Interviewer: How does a small protein grip an exposed strand where hydrophobic side chains sit among charged ones? That is the problem at this site on proteasome subunit beta, and the binder is a 92-residue minibinder.

The target sequence is: MLRPGAHARDLSRAAGVHTGTTIMAVEFDGGVVVGSDSRVSAGQSVVNRVFDKLSPLNERIYCALSGSAADAQAVVDMAAYQLELHGLELEAPPLVLAAANLVKNITYKYREELLAHLIIAGWDQREGGQVYGTLGGMLTRQPLIISGSGSTYIYGYVDAAYKAGMSPEECRRFTTDAIALAISRDGASGGVVYLVTITAAGVDHRIVLGNELPKFYDE

The starting binder is: STEENHKIHRRRLKNFFKDDVPEDDTDKMLDRVLKANADDGREQSFEEVRFELMVYFVSYGAFAVFRSDGTVSFEDKDGNPLTGAEVWRRLQ

Predicted structure:
């Protein structure tokens, strides 16, 4: 794989674009915080583009993406379209569980063709903030999910630092600290920490530093 | 389209700067900021434009917060709010 200008992703999956990734989502009373790193690599080369790994399914439901970037986005696009149709039939905002089931069903149906692992997180009127993960054909709901290559470095930290009843601000700080730790230990994760906070009132989008940026040359 | 998404985000950012920075100066800065470095001619979604803007500002220590009500505000690395004048100075 060559830097720059190589197109290895079109010719070989093993030599293509890898999204080394740290993603997580955490419930709080009234909503969720979803977080990610921003690094994208092609083989051992870091592509300098900072990539948004958090994609909306609708105004109150987001996915955090890992695996092949193209595959994961395709799943999100299909799920978002189906969810829109579902909302029109209901004449009401879809439930987070409905979105999670759509993602689960799509990823399971196409499991032989796709490399994609997603966290689904959002808010609905029925159950408030909710976090779901998929593995195979199974859906799991948890107050906190971490995933991606960086997650292996932070399980101990997350277990020790997590507490029920955190405020949204505490959840953002907890998520930032966890992802920053993963960035410092996982060569495949990097860049900034991207945060989305979802409540009944709306969504906000924030970026924080995850690690020190490479120094530019001193003048 | 990319052009429409740029217009929407430009309007939101101009509103943040309007009381602190002359409109001509704001427009020149936003022209620079919104010039995408995507040579492939690829269309950028609303979310991609937002994300690229956030990344641009963070390199100057200005942390944009985009809200679903259409407002934008800025903070420093410690979470303290920044005025339009303070953000402007960081970009100079």
């Amino acid at each position: 794989m060559l830097r720059p200008g190589a197109h290895a992703r079109d010719l070989s999956r093993a030599a293509g674009v890898h999204t080394g990734t740290t993603i997580m989502a955490v419930e709080f009373d009234g909503g969720v915080v979803v977080g990610s790193d921003s690094r994208v690599s092609a083989g051992q080369s870091v592509v300098n583009r900072v990539f948004d790994k958090l994609s909306p399914l609708n105004e109150r439901i987001y996915c955090a993406l890992s695996g092949s970037a193209a595959d994961a986005q395709a799943v999100v696009d299909m799920a978002a379209y189906q969810l829109e149709l579902h909302g029109l039939e209901l004449e009401a905002p879809p439930l987070v569980l409905a979105a999670a089931n759509l993602v689960k069903n799509i990823t399971y149906k196409y499991r032989e063709e796709l490399l994609a692992h997603l966290i689904i997180a959002g808010w609905d009127q029925r159950e408030g903030g909710q976090v779901y993960g998929t593995l195979g054909g199974m859906l799991t709901r948890q107050p906190l999910i971490i995933s991606g290559s960086g997650s292996t470095y932070i399980y101990g930290y997350v277990d020790a630092a997590y507490k029920a009843g955190m405020s949204p601000e505490e959840c953002r700080r907890f998520t930032t600290d966890a992802i920053a730790l993963a960035i410092s230990r996982d060569g495949a994760s990097g860049g900034v920490v991207y945060l989305v906070t979802i409540t009944a009132a709306g969504v906000d989008h924030r970026i924080v530093l995850g690690n020190e940026l490479p120094k530019f040359y001193d003048e | 389209s990319t052009e429409e998404n740029h217009k929407i985000h430009r309007r939101r950012l101009k509103n943040f700067f309007k009381d602190d920075v002359p409109e001509d100066d704001t427009d020149k800065m936003l022209d620079r900021v919104l010039k995408a470095n995507a040579d492939d001619g690829r269309e950028q979604s609303f979310e991609e434009v937002r994300f690229e803007l956030m990344v641009y500002f963070v390199s100057y220590g200005a942390f944009a917060v985009f809200r679903s009500d259409g407002t934008v505000s800025f903070e420093d690395k410690d979470g303290n709010p920044l005025t339009g004048a303070e953000v402007w100075r960081r970009l100079q």

Designer: It has to cover the nonpolar surface while leaving polar groups a partner or access to water. Every structure and outcome here is a model's prediction, untested by experiment. Each mutant is compared with the working design, meaning the best so far.

Interviewer: What happens with E48R and F51V together, in the binder's third helix?

Designer: Predicted affinity is far lower, and no reliable binding pose emerges. In the starting design, E48 forms a salt bridge with target R49, while binder F51 lies against the target's V50, F51, D52, Y194 and I207. Reversing the charge or shrinking that large side chain could each do harm, and this mutant cannot separate them.

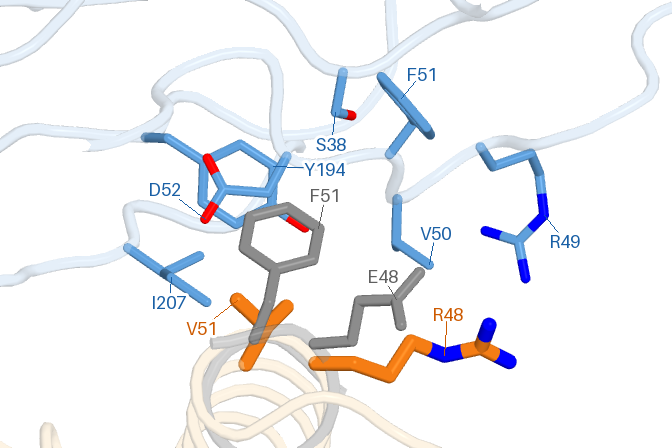
Binder replacements F51V and E48R are shown with old side chains in gray, new ones in orange, and target S38, R49, V50, F51, D52, Y194 and I207 in blue. Here and below, any dashes link polar atoms that lie close in one sampled model; the description keeps to bonds found in a majority of the models.

Interviewer: And M54L, in the same helix?

Designer: The calculation strongly disfavors it. M54 rests on target Y194, H205, R206 and I207, whereas the leucine mutant cannot be placed with confidence. Both residues are hydrophobic, so shape may matter: flexible methionine could fit where branched leucine cannot.

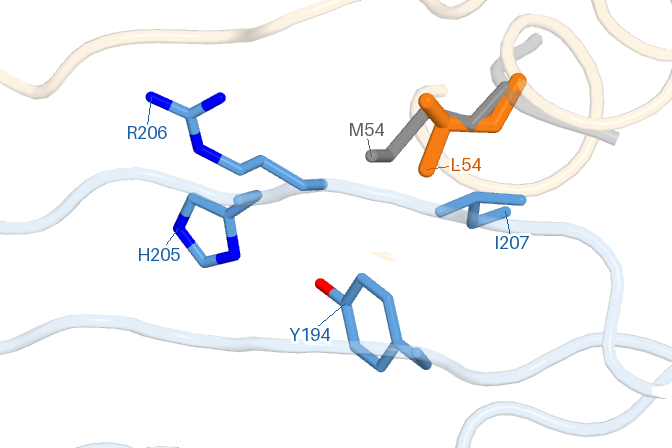
M54L is laid onto the earlier design's pose beside target Y194, H205, R206 and I207.

Interviewer: What about E52K, also in that helix?

Designer: Predicted affinity is much higher, and this becomes the working design. E52 makes a salt bridge with target R49, while K52 only grazes target Y217. Trading a salt bridge for so little looks like a loss, so the contacts don't explain the gain.

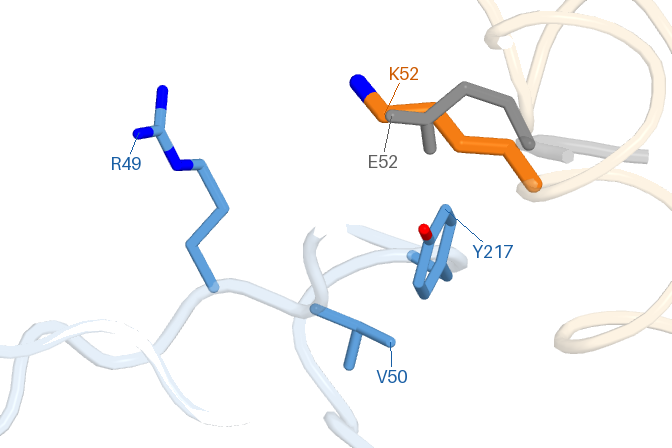
E52K is shown with target R49, V50 and Y217.

Interviewer: How does F63V fare, in the binder's first strand?

Designer: It is favored by the calculation and joins K52 in the working design. F63 sits against target V208; valine touches both V208 and R206, and binder V58 now reaches V208 too. Valine suits strands, and its smaller size may let the neighboring surfaces settle closer.

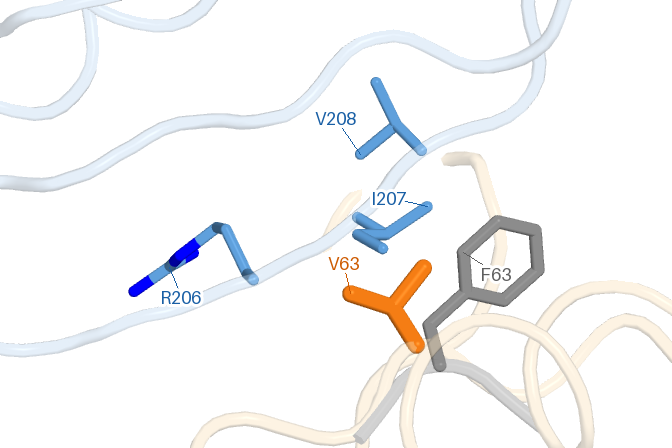
F63V appears beside target R206, I207 and V208.

Interviewer: Now take N37V in the second helix, with G79E in a loop.

Designer: The pair has higher predicted affinity, and both replacements carry forward. N37 leans on target F216, which valine only brushes. G79 has no stable contact, but E79 forms a salt bridge with target R172, despite lying against the like-charged target E169. Binder D78 also gains a salt bridge with target R173. Two acids meeting two arginines is a plausible reason, though neither replacement is tested alone.

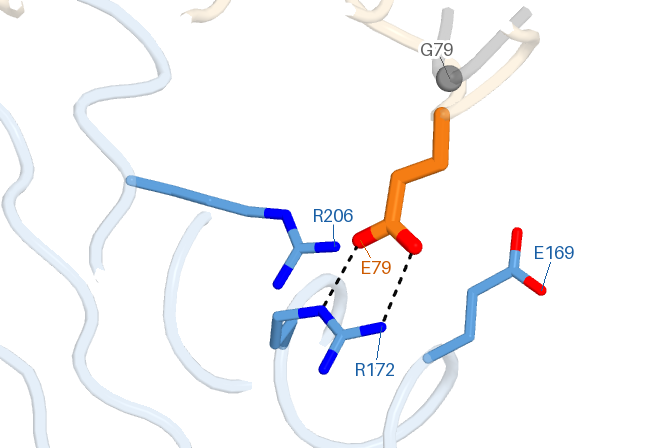
G79E is shown with target E169, R172 and R206.

Interviewer: What does R67E do in the first strand?

Designer: Predicted affinity is about the same, so R67 stays. That arginine sits near the like charge of target R206, whereas glutamate just skims target V203 and D204. Binder V55 also gains contact with target I207. Removing an apparent repulsion brings no clear benefit here.

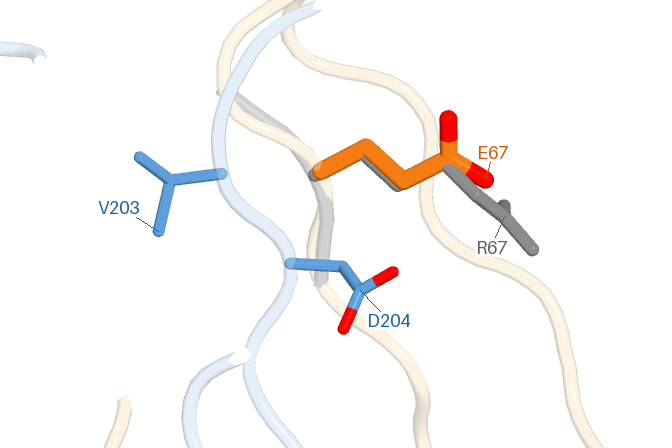
R67E appears with target V203 and D204.

Interviewer: And E79K, back in the loop?

Designer: This mutant is heavily disfavored by the calculation. Lysine loses the salt bridge to target R172 and finds no lasting partner. The binder shifts, separating its D78 from target R173 and its V63 and R67 from target R206. A positive charge probably sits poorly near these arginines, so E79 remains.

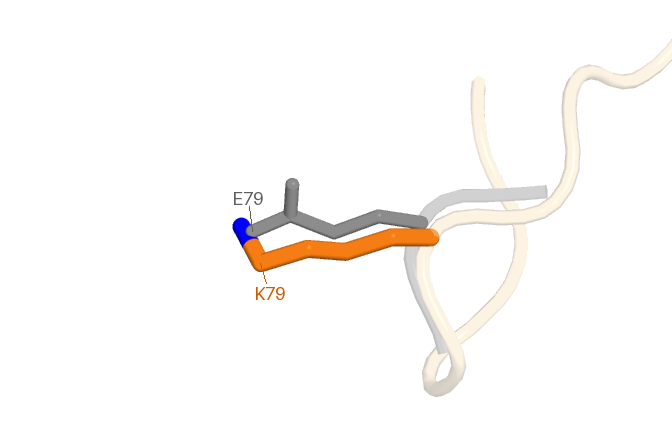
E79K is shown with the old binder laid onto the new pose and no target residue close enough to draw.

Interviewer: How about V55M in the third helix with V65Q in the first strand?

Designer: Together they give far lower predicted affinity, with no dependable pose. In the working design, V55 nestles against target V50, P214 and F216, and V65 against target D204 and R206. Methionine may crowd the first site, or polar glutamine may cover the second poorly. Either or both could be responsible.

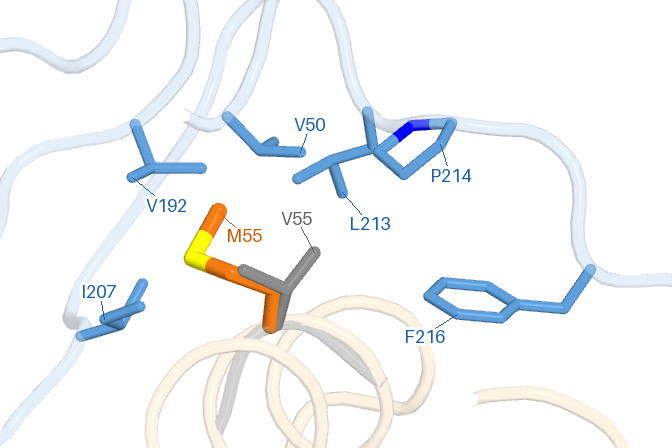
V55M is laid onto the earlier design's pose among target V50, V192, I207, L213, P214 and F216.

Interviewer: What follows from D27E, in the second helix?

Designer: The calculation has no real preference, and D27 is retained. Neither acid holds a steady contact with the target, so an extra methylene with the same charge presumably has little to affect.

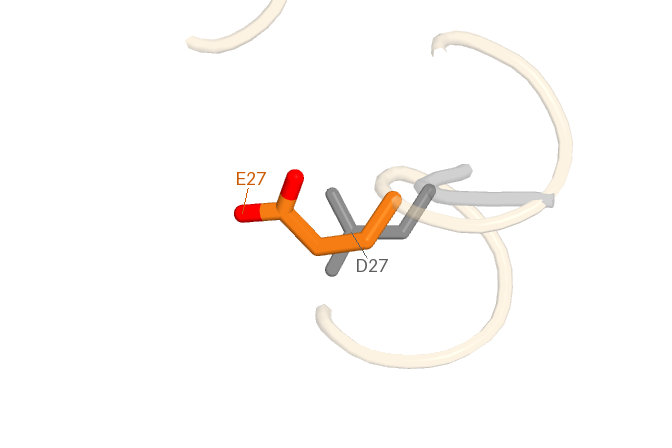
D27E is shown with no target residue near enough to draw.

Interviewer: And Y56F in the third helix, combined with E79D?

Designer: Predicted affinity hardly moves, and neither is adopted. Phenylalanine keeps tyrosine's contact with target F216 but lacks the hydroxyl to hydrogen-bond to target D218. D79 pairs with target R173 in place of R172, while binder D78 loses its bridge to R173. In this combination, at least, the loop seems to accept either acid.

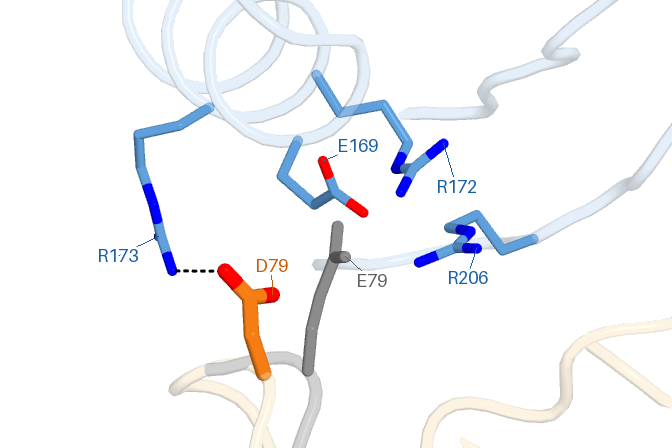
E79D appears with target E169, R172, R173 and R206.

Interviewer: What about Q44L in a loop, with A64P in the first strand?

Designer: The calculation strongly disfavors them and yields no trustworthy pose. Q44 has no regular target contact, and A64 lightly touches target H205, R206 and I207. Proline is a reasonable suspect, since it restricts the backbone and lacks the amide hydrogen used in strand pairing, but its effect isn't isolated.

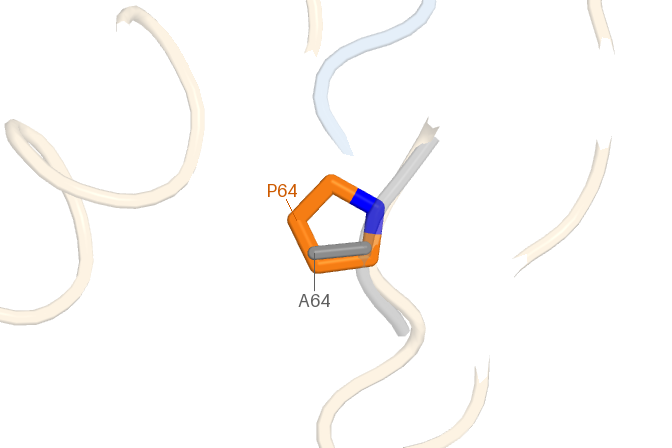
A64P is laid onto the earlier design's pose, with no target residue close enough to draw.

Interviewer: How do V58L in the third helix and D78E in the loop compare?

Designer: They leave predicted affinity roughly level, so the working design stands. V58 contacts target I207 and V208, and leucine adds target L209 and L213. E78 preserves the salt bridge that D78 makes with target R173. Touching more of the target does not necessarily improve a design.

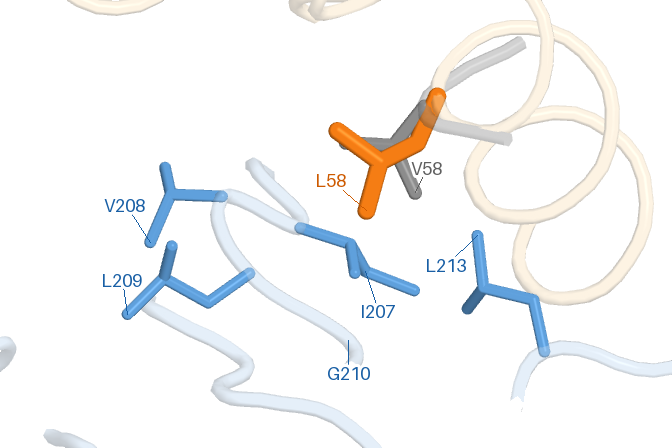
V58L is shown with target I207, V208, L209, G210 and L213.

Interviewer: What does Y56A do on its own?

Designer: It is neither favored nor disfavored by the calculation, and Y56 stays. Alanine still touches target F216 but loses the hydrogen bond to target D218. Meanwhile binder R32, V33 and Y60 gain contacts with target Y217, F216 and K215, respectively. Those may compensate, or the tyrosine may simply contribute little.

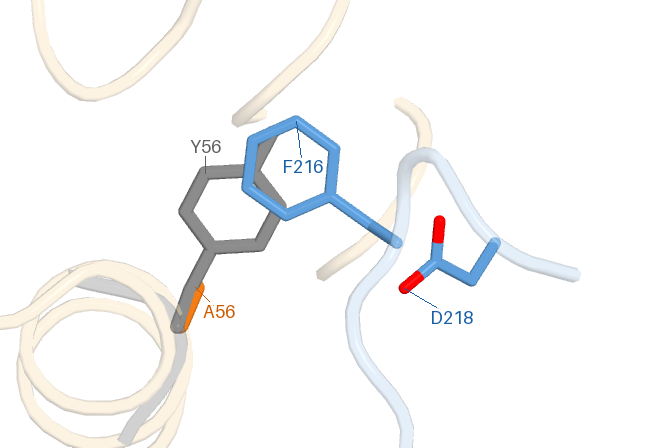
Y56A appears beside target F216 and D218.

Interviewer: And F66L, in the first strand?

Designer: Predicted affinity is essentially unchanged, so it is not carried forward. Leucine keeps phenylalanine's backbone hydrogen bond to the backbone of target H205, a bond that uses no side-chain atoms. Binder R67 also ceases to sit close to target R206, without evident benefit.

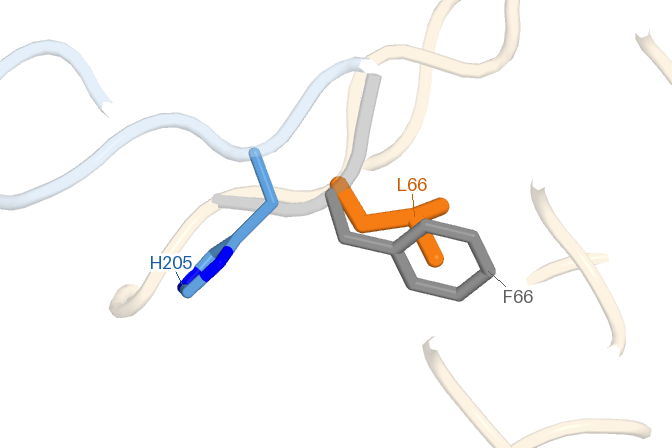
F66L is shown with target H205.

Interviewer: What about F66H at the same position?

Designer: Again predicted affinity is similar, and F66 remains. The backbone bond to target H205 persists, while binder V55 trades target V50 for I207. With phenylalanine, leucine and histidine all comparable, this position seems to act mainly through its backbone.

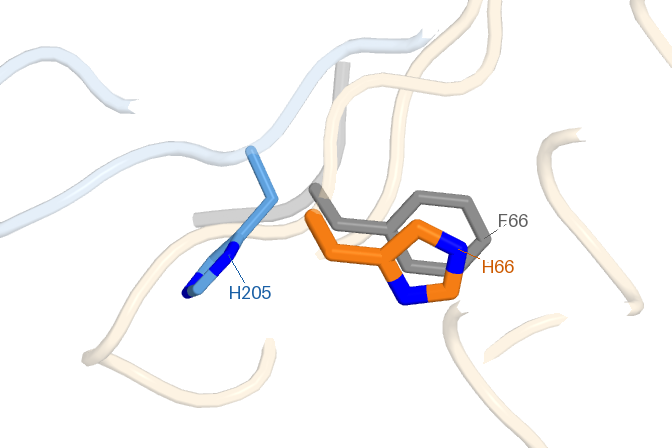
F66H is shown with target H205.

Interviewer: How does V63W fare, along that strand?

Designer: Its predicted affinity is much lower, so V63 stays. Valine lies against target R206 and V208; tryptophan instead reaches target L209 and hydrogen-bonds to the backbone of target I207. Binder K52 gains contacts with target V47 and N48, but binder V58 loses target V208 and binder D78 loses its bridge to target R173. Since valine also outranks phenylalanine, a bulky ring here probably disturbs how the rest of the binder sits.

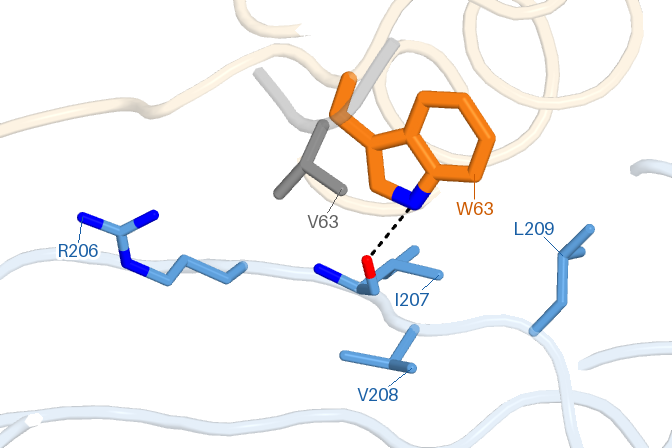
V63W appears with target R206, I207, V208 and L209.

Interviewer: Which design comes out best overall?

Designer: The one carrying N37V, E52K, F63V and G79E. Its predicted affinity is far higher than the starting binder's, and its interface is modelled with confidence.

Its sequence is: STEENHKIHRRRLKNFFKDDVPEDDTDKMLDRVLKAVADDGREQSFEEVRFKLMVYFVSYGAVAVFRSDGTVSFEDKDENPLTGAEVWRRLQ

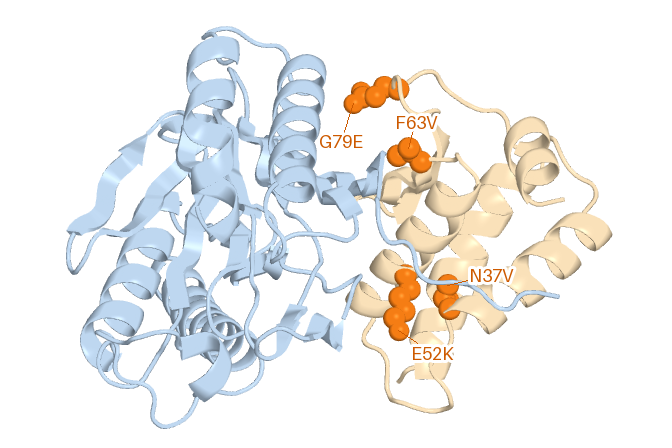
The whole final complex has the target in pale blue and the binder in pale orange, with side chains that differ from the start as orange spheres.

Interviewer: So what does this target want from a binder?

Designer: The predictions favor a hydrophobic helix face beside a paired strand. Binder F51, M54, V55 and V58 cover the surface around target V50, Y194 and I207, and position 54 prefers methionine to leucine. Binder F66 and S68 make backbone hydrogen bonds to target H205 and V203, with some freedom of side chain at 66. Alongside them, compact valines at 63 and 65 lie against the target strand.

Around that core, the favored design has binder R50 hydrogen-bonding to target H205, and its acids E75, D78 and E79 pairing with target R206, R173 and R172, respectively. Lysine is preferred to glutamate at binder position 52, for reasons the contacts leave open, while positions 27, 56 and 67 tolerate the replacements tried.

In the binder, the predictions argue against a large aromatic at 63, lysine at 79 and leucine at 54. They also disfavor E48R with F51V, V55M with V65Q, and Q44L with A64P, although that evidence applies only to the pairs.